# Fitting a Minibinder to a SAM-Dependent Methyltransferase

The surface this binder covers belongs to a SAM-dependent methyltransferase from Pseudomonadota. It combines a mostly polar stretch near the start of the chain, a helix bearing aromatic side chains, and a few neighbouring loop and strand residues. The binder is a helical miniprotein of 80 residues. Every structure and outcome here is computed, and none is measured.

Target sequence: MNKPYSQACENNKEPILHKIKDIFLESTTVWEIGSGTGQHACYFARNLPHLQWQATDLVSNLNGINSWIEASGLENLAQSLALNVSDKQWPGQEIEALFSANTLHIMSWAEVECFFSGMGQYLTQDARVCIYGPFNYHGAYTSPSNESFDQWLKSRDPQSGIRDFEVIEKLAKLVGLSVKDDFAMPANNRLLVLHRS

Starting binder: SDDEPPSAEEKEAIRAFLANLAGQPPEALFRQGEKAYRAVAKLFPPEEVRQFVRVLIDFFQDGSDESEDRLRAMLRRLAR

The predicted pose of the binder on its target:
């Protein structure tokens, strides 16, 4: 079975690393929601050896992720775990740090609600969360390419799409998370940094 | 929904559409993503569709020359 590949991961991994290295400096374990191909998990575990990196995705994606993990040979990168945000229980508890890239716009709205509700249930006090991807602001797209992407997402699944920052900020607040930073990133993407207080 | 199997004429039209799209500027690749997805979904089995969707999403999320080239290569392969 071939290793899955994403060019977006190759192009965004270094800019993301430069931001998360300080945000997760005092963390021990980072849980990744929606590890996709596994490329981020391998890259970040290699470059942040003080962290244990826990990759997760839907059951159907785990074999691809594990092919990357096995090839990496990294001791701080365990086999991936199944995590569907909609499940009654998540495999992790007392999560002190969480990372998710390019997953929030792929989810249905119901899954977004489960994602934030689950964070409210499973995150520790003072937990740090980083969410990478495109966002809309005040109901407007930040680029024509994001507009085209949103239209395509919704044509395939009408409940998916690029999320409004203000709606996400409100949902985060309901579960005790506040947005501390909102960094501009390449390709008209953002890195949101949220803290549990 | 497009549940009917494609006719021989429709299969040829889909392949011609994919081949033509592979040569278009990137603005057309962005604009025609939905039509391309539906064309691929109608002609190809689910595993091929999933691979196409990954490549297409990657192009939308990244927008680099390399992600564009991978999309074009995929379109040409499926058009054959």
């Amino acid at each position: 079975m071939n290793k899955p590949y994403s060019q977006a991961c190759e192009n965004n991994k270094e800019p993301i690393l430069h931001k998360i290295k300080d945000i997760f400096l005092e963390s021990t374990t980072v849980w990744e929601i929606g590890s996709g191909t596994g490329q981020h998990a391998c890259y970040f575990a290699r470059n942040l050896p003080h962290l244990q990196w826990q990759a997760t995705d839907l059951v159907s994606n785990l074999n691809g992720i594990n092919s990357w993990i096995e090839a990496s040979g990294l001791e701080n990168l365990a086999q991936s775990l199944a995590l569907n945000v909609s499940d009654k229980q998540w495999p992790g508890q007392e999560i002190e740090a969480l990372f998710s890239a390019n997953t929030l716009h792929i989810m249905s709205w119901a899954e977004v609600e489960c994602f934030f509700s689950g964070m409210g249930q499973y995150l520790t006090q003072d937990a740090r969360v980083c969410i990478y991807g495109p966002f809309n602001y005040h109901g407007a797209y930040t680029s024509p390419s994001n507009e085209s992407f949103d239209q395509w997402l919704k044509s395939r699944d009408p409940q998916s799409g690029i999320r409004d920052f203000e709606v996400i900020e409100k949902l985060a607040k309901l579960v005790g998370l506040s947005v501390k930073d909102d960094f501009a990133m390449p390709a008209n993407n953002r890195l949101l940094v949220l803290h549990r207080s | 929904s497009d549940d009917e199997p494609p006719s021989a004429e429709e299969k040829e039209a889909i392949r011609a559409f994919l081949a033509n799209l592979a040569g278009q500027p990137p603005e057309a690749l962005f604009r025609q993503g939905e039509k391309a997805y539906r064309a691929v979904a109608k002609l190809f089995p689910p595993e091929e569709v999933r691979q196409f969707v990954r490549v297409l999403i990657d192009f939308f999320q990244d927008g680099s020359d390399e992600s564009e080239d991978r999309l074009r290569a995929m379109l040409r392969r499926l058009a054959r």

In the starting model, the binder's second and third helices lie against the target helix carrying Phe149 and Trp152. Its third and fourth helices, and the loop joining them, cover the target from Tyr5 to Asn11. Each trial makes replacements in the parent sequence, meaning the best design so far, and is judged against it.

## Trial 1

Problem: The binder receives lysine in place of Glu34 and arginine in place of Lys42, both in helix 2. Glu34 rests against target Ser155, while Lys42 has no steady contact with the target. How does the design fare?

Solution: Predicted affinity decreases sharply, and the model cannot place the binder with confidence. Reversing a charge is the larger chemical change, but this pair does not isolate either replacement.

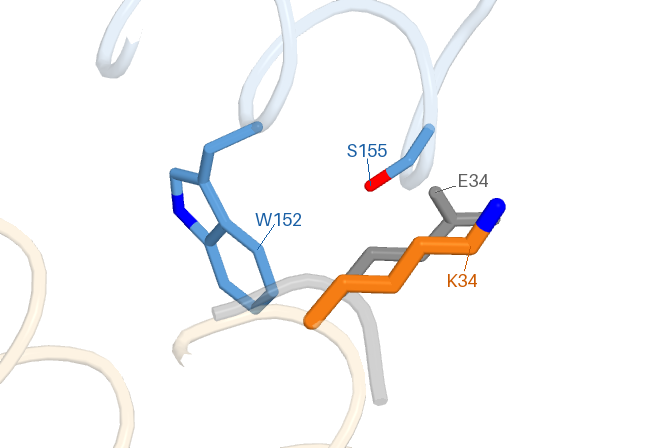
Lysine in place of Glu34 near target Trp152 and Ser155, with the old side chain gray, the new one orange and the target's residues blue. These views use one predicted model apiece and draw its polar contacts as dashes; a bond that most other predictions lack is treated as absent in the text.

## Trial 2

Problem: Lysine in place of Glu34, beside target Ser155, now comes with aspartate in place of Glu48, a helix 3 residue outside the interface. Does a different companion matter?

Solution: This pair is also far inferior by the score, with no reliable binding position. Aspartate keeps the negative charge on a shorter side chain, and there are no contacts to explain the loss.

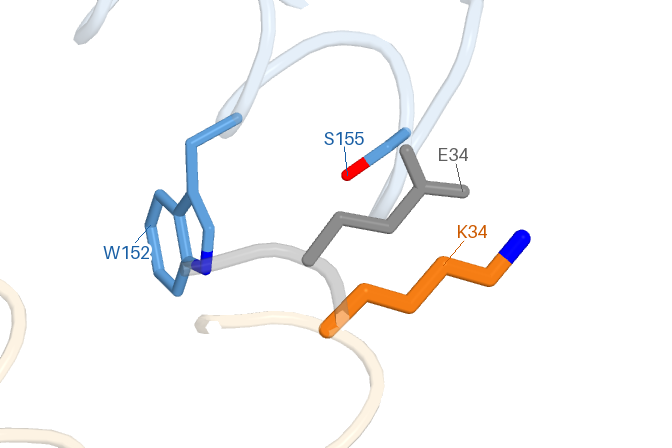
Lysine in place of Glu34, with target Trp152 and Ser155.

## Trial 3

Problem: What happens with lysine in place of Glu34 and leucine in place of Arg38, one turn along helix 2? Of the old residues, only Glu34 steadily touches the target, at Ser155.

Solution: The combination is predicted to be strongly deleterious, and the docking becomes uncertain. Glutamate and arginine a turn apart can stabilize a helix through a salt bridge, so losing that pairing might contribute.

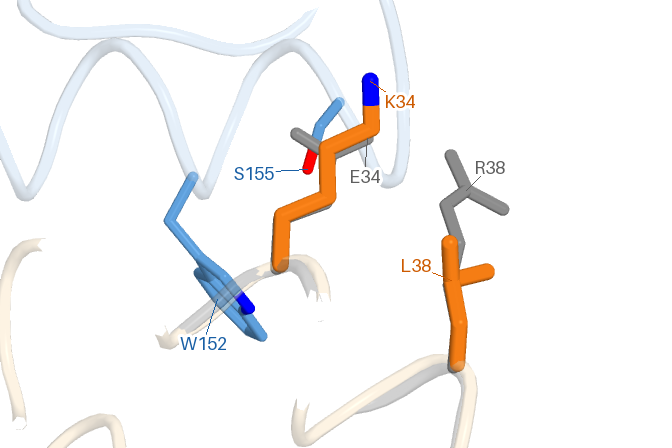
Lysine in place of Glu34 and leucine in place of Arg38, overlaid on the parent's pose near target Trp152 and Ser155.

## Trial 4

Problem: Glutamate in place of Asn20 alters a helix 1 position that makes no lasting target contact. What follows when it joins lysine in place of Glu34, the neighbour of target Ser155?

Solution: Predicted affinity again decreases greatly, and no trustworthy complex emerges. It is tempting to blame the recurring lysine, but it has never been tested alone.

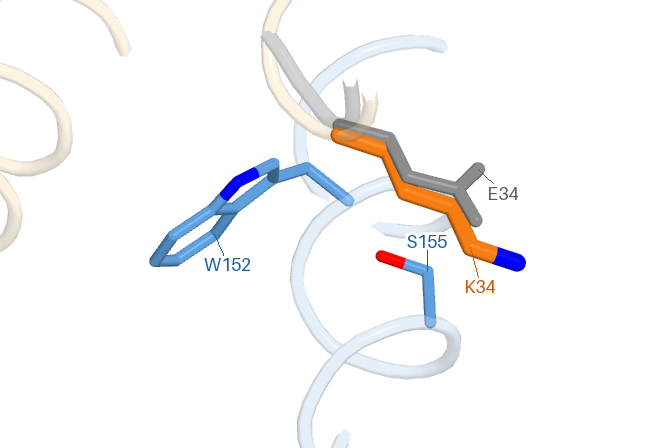
Lysine in place of Glu34, superimposed on the parent's pose beside target Trp152 and Ser155.

## Trial 5

Problem: Arginine in place of Glu34 and glutamate in place of Arg70 reverse two charges. Glu34 meets target Ser155, and Arg70, in helix 4, leans on target Tyr5. What does the exchange do?

Solution: It is predicted to be very harmful, leaving the binder's placement unresolved. The net charge is unchanged, which suggests that the location or shape of these side chains matters.

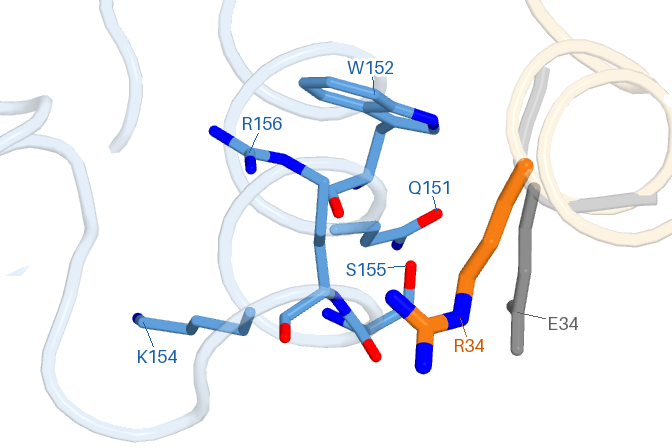
Arginine in place of Glu34, overlaid on the parent's pose near target Gln151, Trp152, Ser155 and Arg156.

## Trial 6

Problem: Helix 3 takes tryptophan in place of Arg54 and serine in place of Asp58. Arg54 only grazes target Pro4, whereas Asp58 hydrogen-bonds to target Ser6 and the backbone of Gln7 and Ala8. Which way does the prediction move?

Solution: The variant is far inferior by the score and has no dependable pose. A carboxylate suits the exposed backbone NH groups at the start of a helix, and the shorter, neutral serine probably cannot substitute. The bulky tryptophan may also contribute.

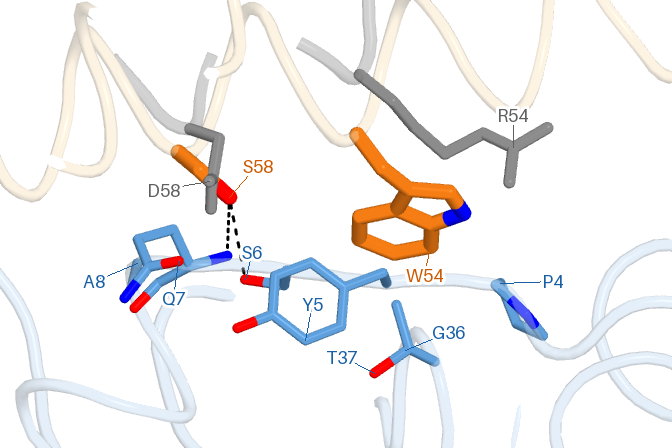
Serine in place of Asp58 and tryptophan in place of Arg54, near target Pro4 through Ala8.

## Trial 7

Problem: Binder Val53, in helix 3, sits against target Trp152, and binder Ser67, in helix 4, against target Gln7. What comes of serine in place of Val53 and threonine in place of Ser67?

Solution: Predicted affinity increases, and this design becomes the parent sequence. Ser53 only brushes Trp152, Thr67 keeps the contact with Gln7, and binder Arg70 now reaches Gln7 too. Threonine's extra methyl group may improve the fit there, though either replacement could account for the gain.

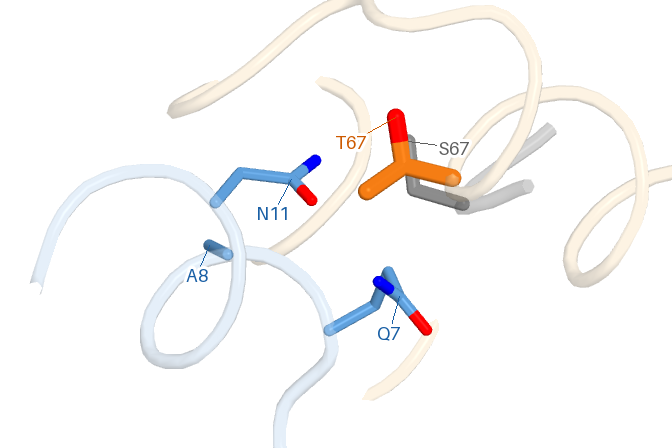
Threonine in place of Ser67, with target Gln7, Ala8 and Asn11.

## Trial 8

Problem: Binder Ser64, in the loop before helix 4, hydrogen-bonds to target Asn11, while Thr67 touches target Gln7. How does the site respond to methionine in place of Ser64 and glutamine in place of Thr67?

Solution: The pair is predicted to be highly deleterious, and the model settles on no clear arrangement. Methionine lacks serine's hydrogen-bonding hydroxyl, and both longer side chains may crowd this polar corner.

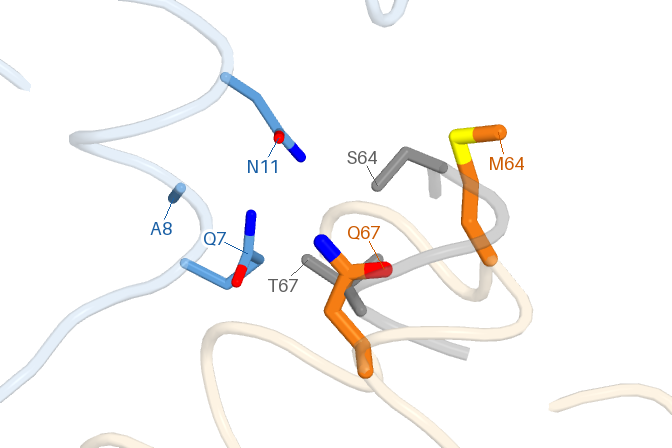
Glutamine in place of Thr67 and methionine in place of Ser64, with target Gln7, Ala8 and Asn11.

## Trial 9

Problem: Helix 3 now takes threonine in place of Arg54 and leucine in place of Asp58. Arg54 skims target Pro4 and Tyr5, and Asp58 hydrogen-bonds to target Ser6 and the Gln7 backbone. What is the effect?

Solution: Predicted affinity decreases steeply, with no credible docking. Leucine resembles aspartate in shape, but its side chain cannot accept hydrogen bonds. That is a plausible cause, although Arg54 is lost at the same time.

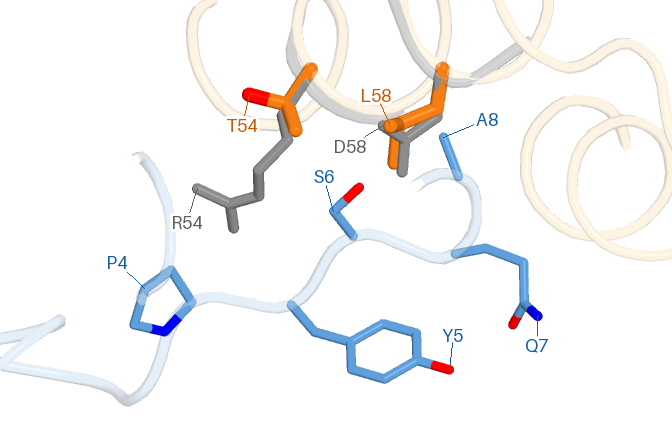
Leucine in place of Asp58 and threonine in place of Arg54, overlaid on the parent's pose beside target Pro4 through Ala8.

## Trial 10

Problem: Binder Tyr37, in helix 2, lies against target Trp152 and Arg156, while Asp58 bonds to target Ser6 and the Gln7 backbone. What do glutamine in place of Tyr37 and tryptophan in place of Asp58 bring?

Solution: By the score, the result is greatly inferior, and its binding geometry is uncertain. Both patches may suffer, since one loses an aromatic partner and the other receives a large ring where a carboxylate fits.

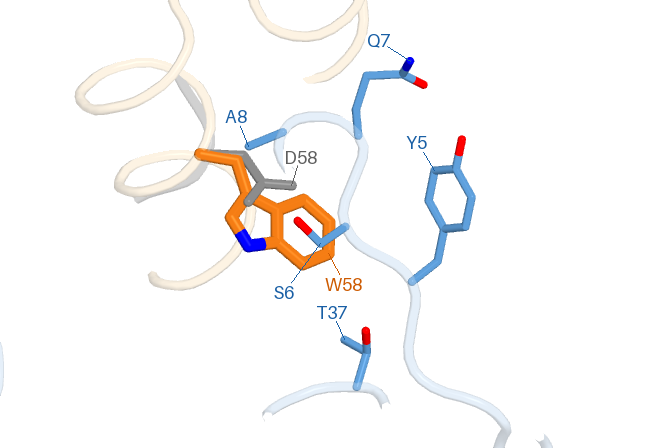
Tryptophan in place of Asp58, superimposed on the parent's pose near target Tyr5 through Ala8.

## Trial 11

Problem: The binder takes lysine in place of Glu34, which contacts target Ser155, and alanine in place of Glu68, a helix 4 residue with no steady target contact. How does this pair fare?

Solution: Predicted affinity increases greatly, and both replacements enter the parent sequence. Lys34 lies against Trp152 as well as Ser155, binder Asp58 regains its hydrogen bond to the backbone of target Ala8, and Ala68 stays off the interface.

Lysine's long, positively charged side chain can suit a tryptophan ring, yet the same replacement appears in four earlier losses. Its value therefore seems to depend on context, perhaps Ala68 or the inherited Ser53 and Thr67. The contacts do not reveal which.

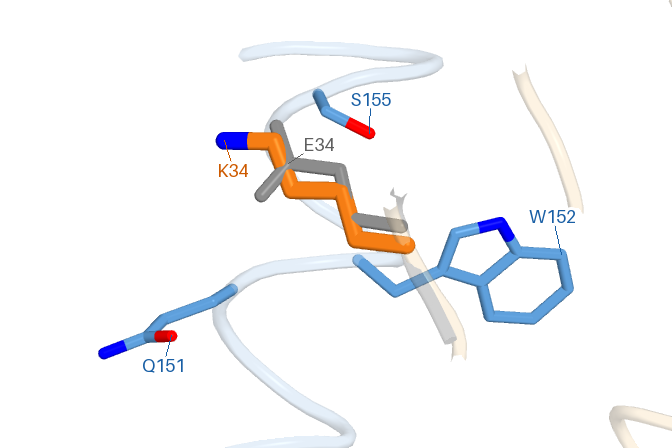
Lysine in place of Glu34, with target Gln151, Trp152 and Ser155.

## Trial 12

Problem: Glycine in place of Phe30 removes a ring from helix 2, and phenylalanine in place of Leu56 adds one to helix 3. The old residues touch target Ser145 and Trp152, respectively. What does moving the ring do?

Solution: The move is predicted to be very harmful. Gly30 makes only glancing contact with target Ser148, while Phe56 stays on Trp152. Binder Ser53 closes onto that tryptophan, and Lys34 loses it. Glycine may leave a gap and loosen its helix, and the larger Phe56 may disturb the surrounding packing.

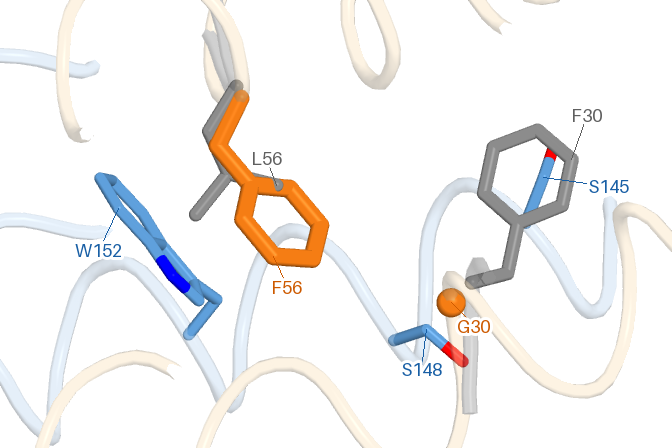
Phenylalanine in place of Leu56 and glycine in place of Phe30, with target Ser145, Ser148 and Trp152.

## Trial 13

Problem: In helix 2, Arg31 lightly touches target Ser148, and Lys34 rests on target Trp152 and Ser155. What results from glutamate in place of Arg31 and glutamate in place of Lys34?

Solution: Predicted affinity decreases sharply, and the binder has no well-defined position. Earlier parents dock with Glu34, so the added negative charge at position 31 may compound the loss of lysine's contact with Trp152.

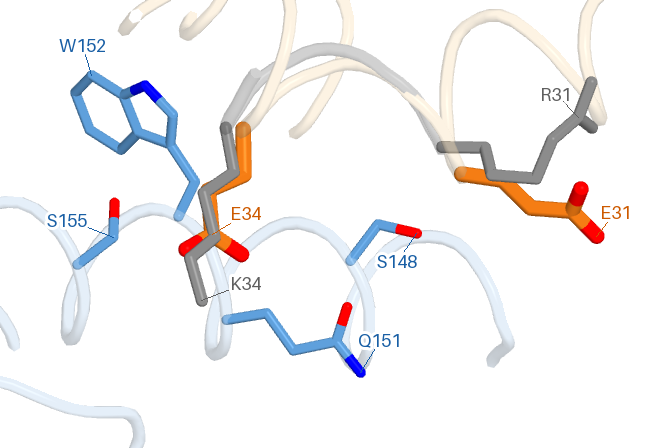
Glutamate in place of both Lys34 and Arg31, with target Ser148, Gln151, Trp152 and Ser155.

## Trial 14

Problem: Helix 1 receives glutamate in place of Lys11 and alanine in place of Glu12. Neither old residue has a steady target contact. Does the prediction shift?

Solution: The pair is predicted to be about neutral, and the parent sequence is retained. The new residues also stay clear of the target, which probably explains the tolerance.

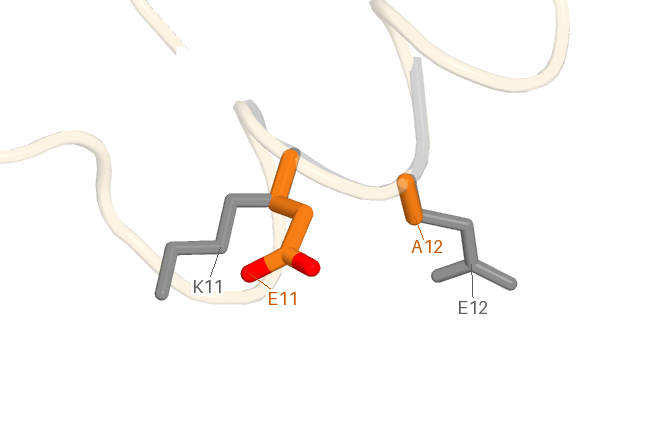
Glutamate in place of Lys11 and alanine in place of Glu12, with no target residue near enough to show.

## Trial 15

Problem: Binder Arg31 just reaches target Ser148, and binder Ser53 grazes target Trp152. What happens with asparagine in place of Arg31 and histidine in place of Ser53?

Solution: Together they are predicted to be strongly deleterious, and no convincing complex forms in the model. Histidine may be too bulky for a spot that accepts valine or serine. Alternatively, Arg31 may matter more than its faint contact suggests, since both variants that replace it fare poorly.

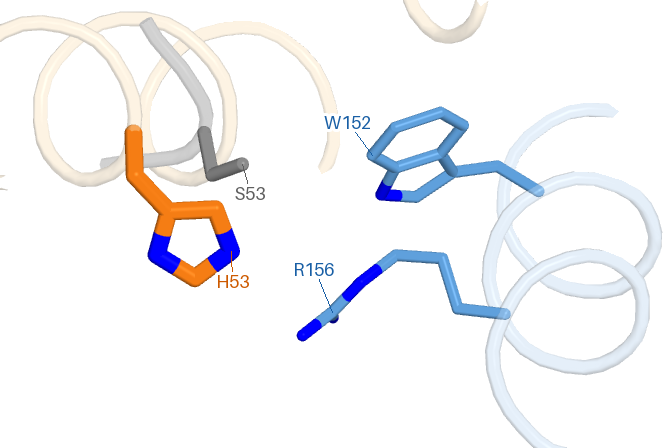
Histidine in place of Ser53, with target Trp152 and Arg156.

## Trial 16

Problem: Asparagine in place of Lys34 and valine in place of Ile57 shorten side chains in helices 2 and 3. Both old residues touch target Trp152, and Lys34 also meets Ser155. How does the shorter pair compare?

Solution: It is inferior by the score, though less severely than the other losses, and is not kept. Both new residues still touch Trp152. Asn34 also hydrogen-bonds to Ser155, and Val57 reaches target Phe149. These added contacts do not explain the decrease, although shorter side chains might cover the tryptophan less fully.

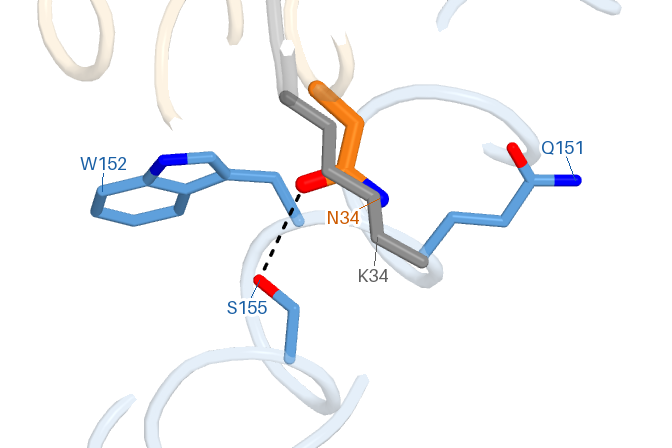
Asparagine in place of Lys34, with target Gln151, Trp152 and Ser155.

## The resulting design

The best design comes from Trial 11. It carries lysine in place of Glu34, serine in place of Val53, threonine in place of Ser67 and alanine in place of Glu68. It is far superior to the start by the score, and its interface is predicted with confidence.

Final binder: SDDEPPSAEEKEAIRAFLANLAGQPPEALFRQGKKAYRAVAKLFPPEEVRQFSRVLIDFFQDGSDETADRLRAMLRRLAR

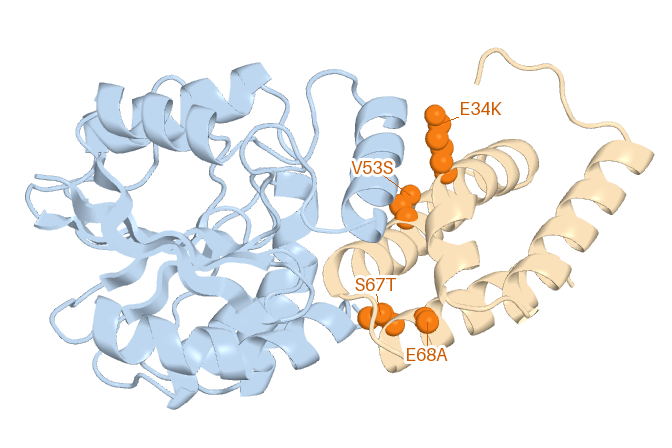
The whole final complex, with the target pale blue, the binder pale orange and the side chains that differ from the start as orange spheres.

## What this target wants from a binder

The predictions favor a close, largely hydrophobic surround for target Trp152, supplied by binder Tyr37, Leu56, Ile57 and Phe60, with Phe30 covering target Ser145 nearby. Lys34 joins that group in the final design, but lysine is favored there only in the background of Ser53, Thr67 and Ala68. A small residue appears to suit position 53.

Elsewhere, the predictions favor well-placed polar side chains. Binder Asp58 hydrogen-bonds to target Ser6 and the backbone of Gln7 and Ala8, while binder Asp62 and Ser64 bond to target Asn11. Binder Gln61 bonds to target His105 and, through its backbone, to Asn189. Binder Glu66, Thr67 and Arg70 gather around target Gln7. Positions 60, 61, 62 and 66 are never varied, so their roles rest on modelled contacts alone.

The predictions disfavor designs that lose the carboxylate at binder position 58, lengthen positions 64 and 67 together, replace Arg31, strip the ring from position 30 or 37, or add one at 53 or 56. Because every replacement is tested in a pair, each of these warnings is an inference from a combination.